# Substitutions in a minibinder against ribosomal protein L29

The target was 50S ribosomal protein L29 from a Spirochaetota bacterium.

Target sequence: MNNDTLVDLTTIRELRELEASLRNEIQTAKGDIIRDLQKKEEYLTHLIRVLIAKVDALEQEKKEVYLEKPKTSSRRLFRL

Starting binder sequence: SFQDTLNAFGRRFDQKADSFDGIAIKILKIMSNKAQTIKDLKALAAAVRRAARQVRKVAAATRAGDGATINKYMDKHKATMKRADALIEKIRNQ

The predicted pose of the binder on its target:
């Protein structure tokens, strides 16, 4: 075996080791990205539910103000 | 696949943005003088849509094996979500 053959085999092994290391780093990064996106999605979903409840409360408040107009007039009639 | 997963997140983030726009429309109908809150909700929806586009850019860069573009758009996504968090806190104090 000549030196060129030995250098070629060593270089191939080093490239395979680098590929394996990079593949592992990529898989870890993919997992981290997915977990982060899941957390952000859950947070946005929670906020939407909170805001919908707040809007529903505001809608009820506006409805109650509309229904109370006649009671203001009645209050004047029953002063003691 | 990972790309399919990221594209699914992009679609779900767009759906969240649509929900914030719907809330803004309801607030407009109820309280015509809440202009700042409506403006902030629209800005939040735009930020969430931008975040969705950035996730799709990462998906495309992953398919192309472009690590520099992956890192670029993950950094942009982080900054966009930080801005979205600031808008959320602003709306909560209104």
């Amino acid at each position: 075996m000549n030196n060129d053959t030995l250098v070629d085999l060593t270089t191939i092994r080093e490239l395979r080791e680098l590929e394996a290391s990079l593949r592992n780093e990529i898989q870890t990064a993919k997992g981290d990205i997915i977990r982060d996106l899941q957390k952000k999605e859950e947070y946005l979903t929670h906020l939407i539910r909170v805001l919908i409840a707040k809007v529903d409360a505001l809608e009820q408040e506006k409805k109650e103000v509309y229904l109370e107009k006649p009671k203001t007039s009645s209050r004047r009639l029953f002063r003691l | 696949s990972f790309q399919d997963t990221l594209n699914a997140f992009g679609r779900r983030f767009d759906q969240k943005a649509d929900s914030f726009d719907g809330i803004a429309i309801k607030i407009l109908k109820i309280m015509s003088n809440k202009a700042q809150t409506i403006k902030d909700l629209k800005a939040l929806a735009a930020a969430v849509r931008r975040a969705a586009r950035q996730v799709r850019k990462v998906a495309a860069a992953t398919r192309a094996g472009d690590g520099a573009t992956i890192n670029k758009y993950m950094d942009k996504h982080k900054a966009t979500m930080k801005r979205a968090d600031a808008l959320i806190e602003k709306i909560r104090n209104q």

All structures and effects on binding described here were computational predictions, plausible estimates rather than measurements.

## Mutant 1: R to Y at position 12

The predicted verdict on R to Y at position 12, in the binder's first helix, was that binding worsened. The substitution exchanged a flexible, positively charged side chain for a neutral aromatic one. Neither the starting design nor the mutant could be placed reliably on the target, so no contact explained the decline. The starting design remained the incumbent, the best design so far.

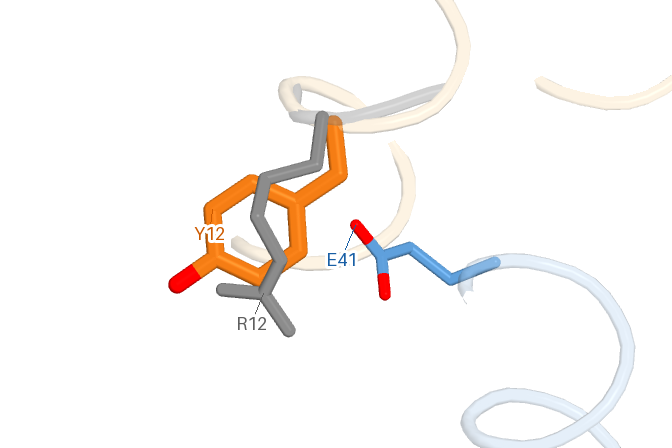
R to Y at binder position 12 near target E41, with the old side chain in gray, the new one in orange and target residues in blue. In every panel, a dashed line is a polar contact in that particular model; the discussion ignores those that don't recur across predictions.

## Mutant 2: F to Y at position 2, F to M at position 9, I to L at position 30

The variant with F to Y at position 2, F to M at position 9 and I to L at position 30 was predicted to be a weaker binder than the incumbent. The first helix gained a hydroxyl group and lost an aromatic ring, while a loop side chain changed its branching. The binding arrangement was still uncertain, and no one substitution could be blamed. All three were dropped.

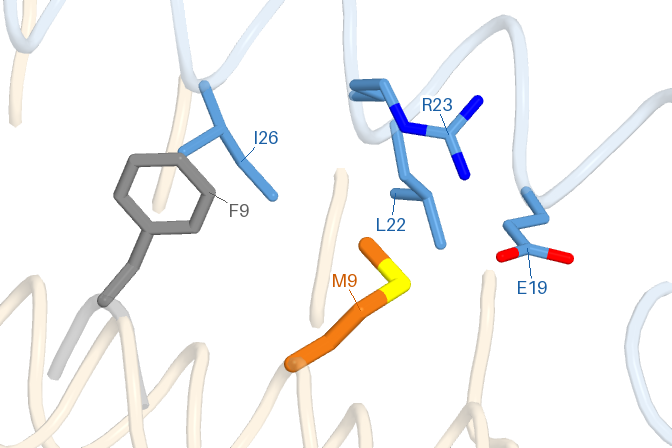
F to M at binder position 9 with target E19, L22, R23 and I26, the old binder laid onto the new pose.

## Mutant 3: F to L at position 2, K to F at position 16

When F to L at position 2 and K to F at position 16 were applied, contact with the target was expected to weaken. Both lay in the first helix, where one removed a ring and the other replaced a charge with a ring. There were no trustworthy contacts to interpret, and neither was kept.

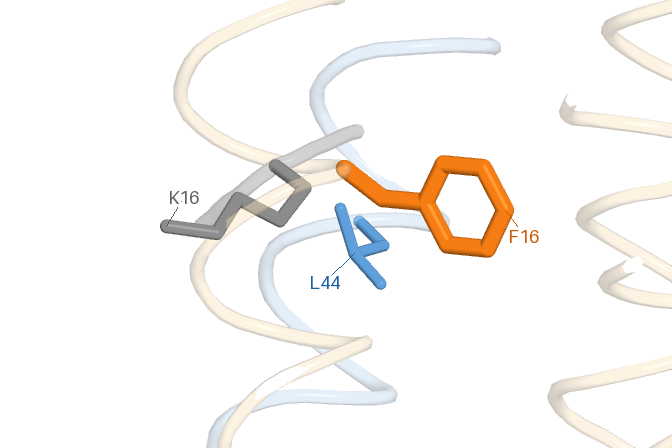
K to F at binder position 16 with target L44, the old binder laid onto the new pose.

## Mutant 4: H to L at position 77

With H to L at position 77, the computed affinity came out about even with the incumbent's. Leucine is more hydrophobic than histidine and generally suits a helix, but this change to the third helix did not settle where the binder sat. The incumbent stayed.

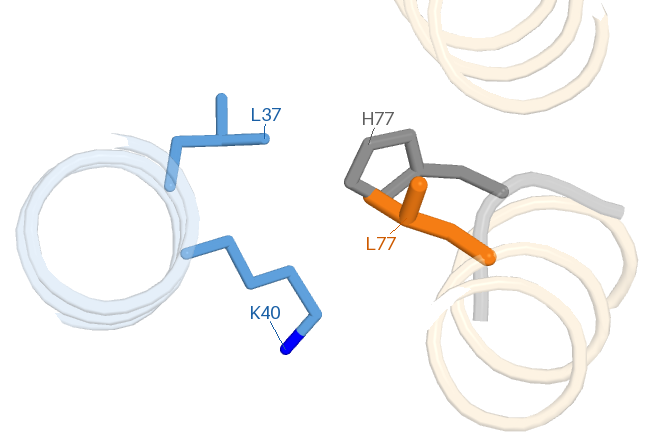
H to L at binder position 77 with target L37 and K40.

## Mutant 5: F to Y at position 2, D to G at position 85

For F to Y at position 2 with D to G at position 85, the modelled verdict was that binding held roughly steady. The first added a hydroxyl to the first helix, and the second took a negative charge from the third. With the complex still poorly defined, the result said little about either site, and neither was carried forward.

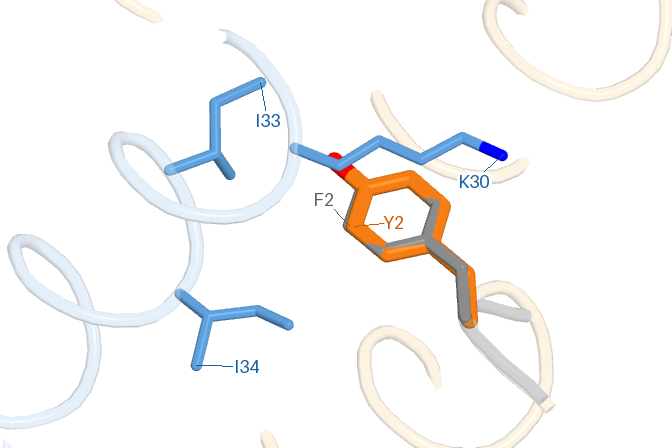
F to Y at binder position 2 with target K30, I33 and I34.

## Mutant 6: S to V at position 19, H to L at position 77, I to H at position 88

The variant with S to V at position 19, H to L at position 77 and I to H at position 88 was predicted to be a stronger binder than the incumbent. Where earlier placements had been uncertain, a well-defined complex appeared. Binder V19, in the first helix, rested against target I48. In the third helix, binder L77 met target K40, and binder H88 lay against target L47 and L51.

Valine plausibly suited an isoleucine neighbour better than polar serine had, and leucine could lie along the hydrocarbon stem of a lysine. However, L77 alone had made little difference in mutant 4, and the other two were not tested separately. The credit belonged to the combination, which became the incumbent.

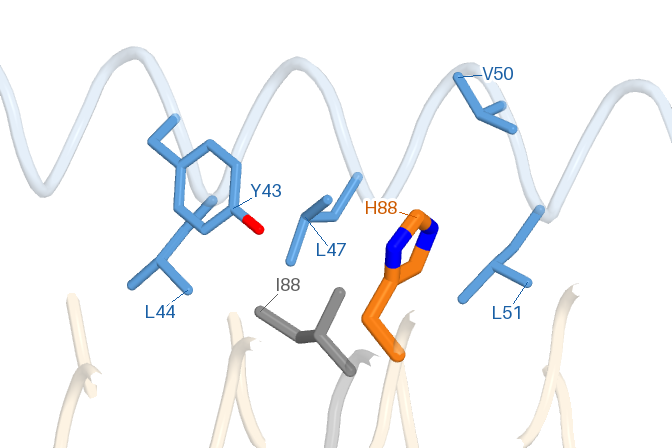
I to H at binder position 88 with target Y43, L44, L47, V50 and L51.

## Mutant 7: F to M at position 9, F to M at position 13, L to I at position 77

With F to M at positions 9 and 13 and L to I at position 77, the association was expected to weaken. In the incumbent, binder F9 had touched target L37, Q38 and E41, binder F13 had touched target E41 and L44, and binder L77 had met target K40. The mutant had no dependable placement. Flexible methionines may have filled this surface less well than flat rings, although the isoleucine could also have contributed. The set was discarded.

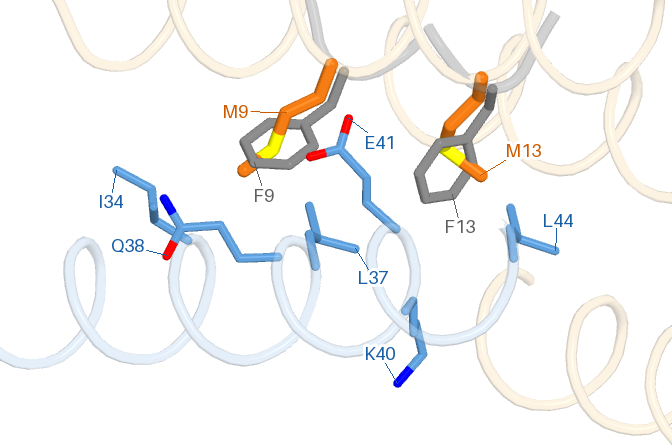
F to M at binder positions 9 and 13 with target I34, L37, Q38, K40, E41 and L44.

## Mutant 8: F to W at position 2, I to L at position 23

The predicted affinity with F to W at position 2 and I to L at position 23 fell behind the incumbent's. Binder F2 had nestled against target K30, I33 and I34, and binder I23, farther along the first helix, against target L51. After the substitutions, the model could no longer position the binder with confidence. Both sites stayed hydrophobic, suggesting that size or shape mattered at one or both. Neither change was retained.

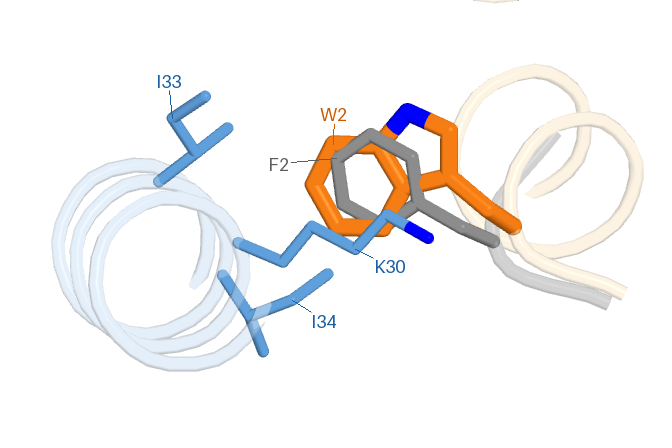
F to W at binder position 2 with target K30, I33 and I34.

## Mutant 9: F to W at position 13, Q to K at position 15

The computed verdict on F to W at position 13 with Q to K at position 15 was that binding improved. Binder F13 had reached only target E41 and L44. W13 kept both, extended to target L37 and K40, and formed a hydrogen bond with target E41. Tryptophan offers a broader ring system and an NH donor, a good match for a patch that mixes leucines with a carboxylate.

Binder position 15, also in the first helix, made no persistent target contact as either Q or K. The contacts therefore pointed to W13, though this mutant alone could not separate the two. Both entered the incumbent.

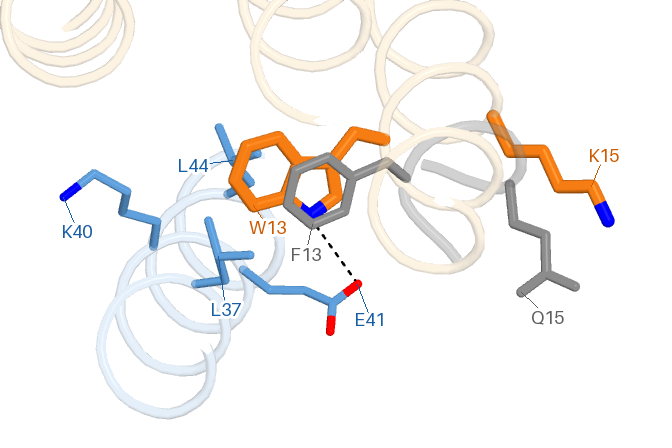
F to W at binder position 13 and Q to K at position 15, with target L37, K40, E41 and L44.

## Mutant 10: F to L at position 2, W to F at position 13

The variant with F to L at position 2 and W to F at position 13 was predicted to be a far weaker binder than the incumbent. It shrank both the side chain that had covered target K30, I33 and I34 and the one that had hydrogen-bonded to target E41. No reliable binding arrangement survived, perhaps because two anchors on one helix were reduced at once. The incumbent was unchanged.

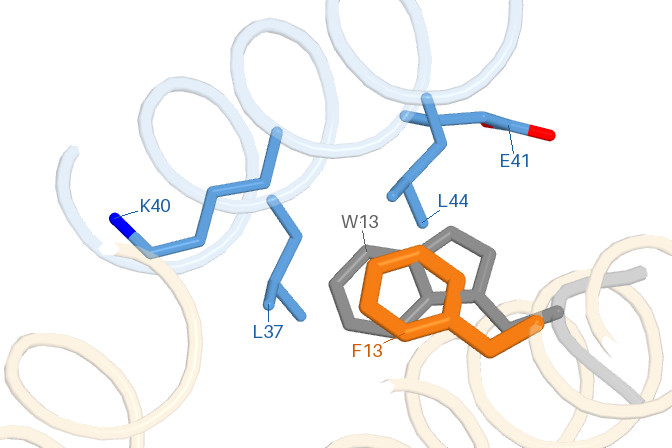
W to F at binder position 13, one of this mutant's two substitutions, with target L37, K40, E41 and L44.

## Mutant 11: W to F at position 13

When W to F at position 13 was applied alone, the modelled interaction weakened. Binder F13 still touched target E41 and L44, but gave up target L37, K40 and the hydrogen bond. Binder M81 also lost contact with target Y43.

Because binder K15 remained, this reversion isolated the value of the tryptophan, which was kept. The decline was also smaller than in mutant 10, implying that F to L at position 2 had done additional harm there.

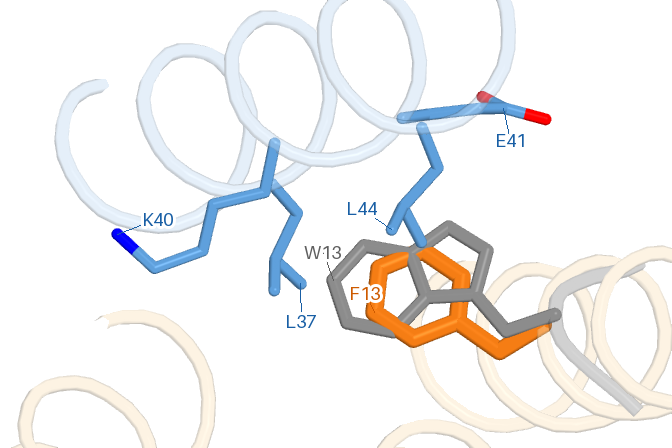
W to F at binder position 13 with target L37, K40, E41 and L44.

## Mutant 12: L to F at position 6, F to L at position 20, L to K at position 77

With L to F at position 6, F to L at position 20 and L to K at position 77, the computed affinity came out far behind the incumbent's. Binder L6 had contacted target I33 and L37, binder F20 had spanned target L47, I48 and L51, and binder L77 had lain beside target K40. The mutant's placement was unresolved. Crowding at position 6, poorer hydrophobic coverage at position 20 and repulsion between lysines at position 77 were all possible causes. None of the substitutions was kept.

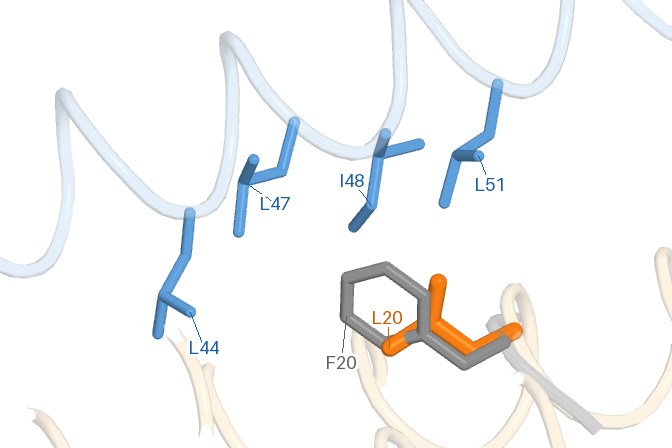
F to L at binder position 20 with target L44, L47, I48 and L51.

## Mutant 13: D to N at position 75

For D to N at position 75, the predicted verdict was essentially steady binding. This third-helix residue had no lasting contact with the target in either form, which probably explained why removing its charge mattered little. Binder M81 again parted from target Y43, so that contact appeared to be dispensable. The incumbent kept D75.

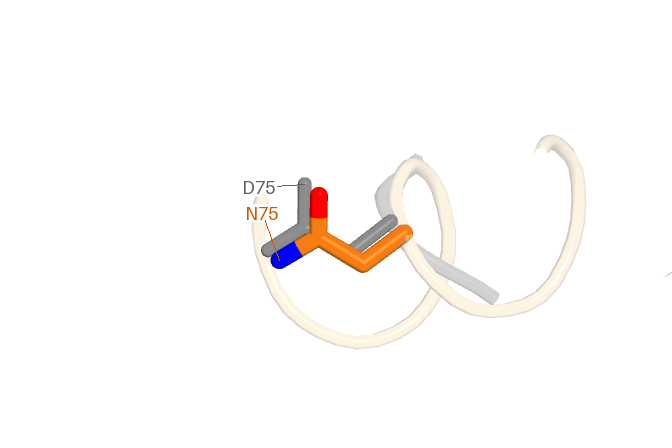
D to N at binder position 75, with no target residue close enough to be drawn.

## Mutant 14: I to V at position 70, L to T at position 77

The variant with I to V at position 70 and L to T at position 77 was expected to bind more weakly than the incumbent. Binder I70 had grazed target I33, whereas V70 had no consistent partner. Binder T77 lost the leucine's contact with target K40 and only brushed target L37, and binder M81 lost target Y43. The two shorter side chains probably drew the third helix's surface back from the target. Both were dropped.

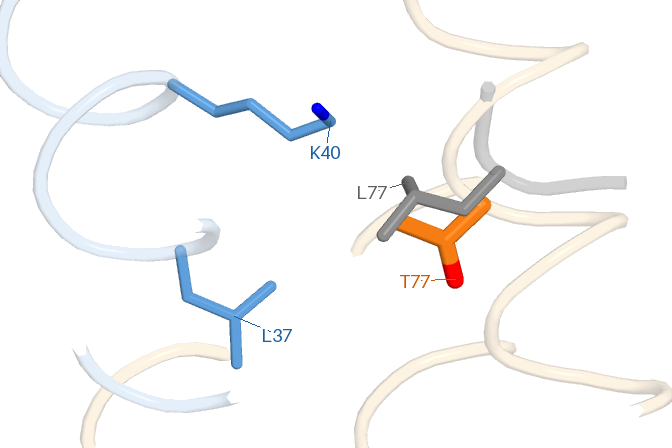
L to T at binder position 77 with target L37 and K40.

## Mutant 15: R to M at position 12

When R to M at position 12 was applied, contact with the target was predicted to weaken. Binder R12 had lain against target E41 and formed a salt bridge with it, while neutral M12 made only glancing contact. Binder K16 took up a salt bridge to target E41, apparently without making up the loss. Tyrosine had also fared worse in mutant 1, consistent with a preference for positive charge here. R12 was retained.

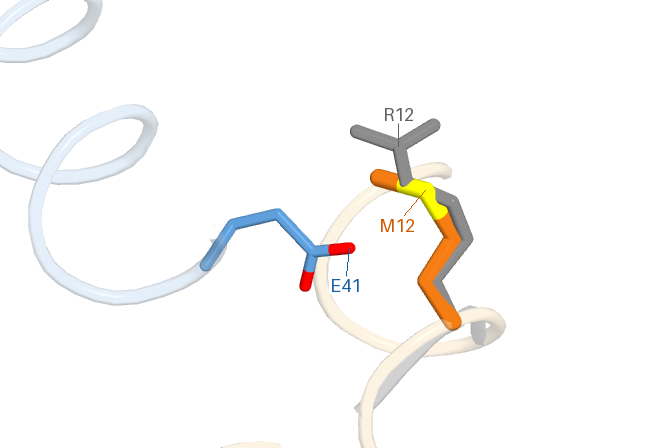
R to M at binder position 12 with target E41.

## Mutant 16: M to P at position 31

The predicted affinity with M to P at position 31 came out far ahead of the incumbent's. In the loop after the first helix, binder M31 had touched target L58. P31 instead met target K63 and Y66, and the binder shifted on the target. Binder K26 gained salt bridges to target D56 and E59. In the second helix, binder V48 moved from target L44 to L51, while binder V55 and L6, the latter in the first helix, both left target L37.

Proline restricts the backbone, and its ring often sits well against tyrosine. It may have shaped the loop to favor the new arrangement, so the gain probably reflected more than one local contact. This mutant became the incumbent.

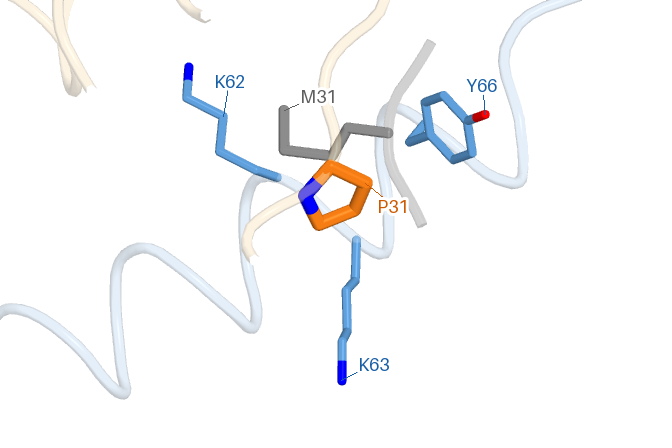
M to P at binder position 31 with target K62, K63 and Y66, the old binder laid onto the new pose.

## The resulting design

Mutant 16 was the best design overall, with a confidently modelled interface and far better predicted binding than the start. It carried S to V at position 19, H to L at position 77, I to H at position 88, F to W at position 13, Q to K at position 15 and M to P at position 31.

Final binder sequence: SFQDTLNAFGRRWDKKADVFDGIAIKILKIPSNKAQTIKDLKALAAAVRRAARQVRKVAAATRAGDGATINKYMDKLKATMKRADALHEKIRNQ

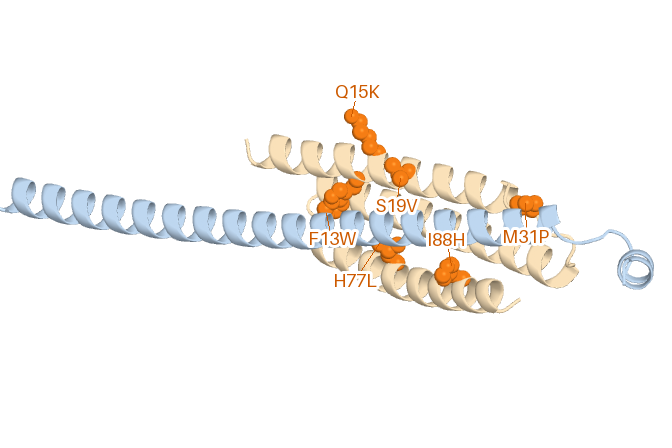
The whole final complex, with the target in pale blue, the binder in pale orange and side chains that differ from the start as orange spheres.

## What the predictions favored against this target

The predictions favored a long hydrophobic face laid along the target's helical surface from K30 to Y66. On the binder's first helix, F2 covered target K30, I33 and I34, and F9 and W13 covered the region around target L37 and E41. Binder V19, F20, I23 and I27 continued along target I48, L51, I52 and V55. The best-supported individual choices were tryptophan at binder position 13, with its breadth and hydrogen bond, arginine at position 12, opposite target E41, and proline at position 31, beside target Y66.

Complementary charges accompanied this face: binder K26 paired with target D56 and E59, and binder D85 with target K54. On the third helix, binder L77 and M81 ended up against target L47, H88 against target K54, and I91 and R92 against target L58, although their separate contributions to this interface were not established.

The predictions argued against removing the charge at binder position 12 or shrinking the aromatic residues at positions 2 and 13. Replacing F9 or F20 with nonaromatic residues, or L77 with I, K or T, also accompanied weaker predicted binding, but only alongside other substitutions. Removing a charge away from the interface, at position 75, offered no predicted benefit.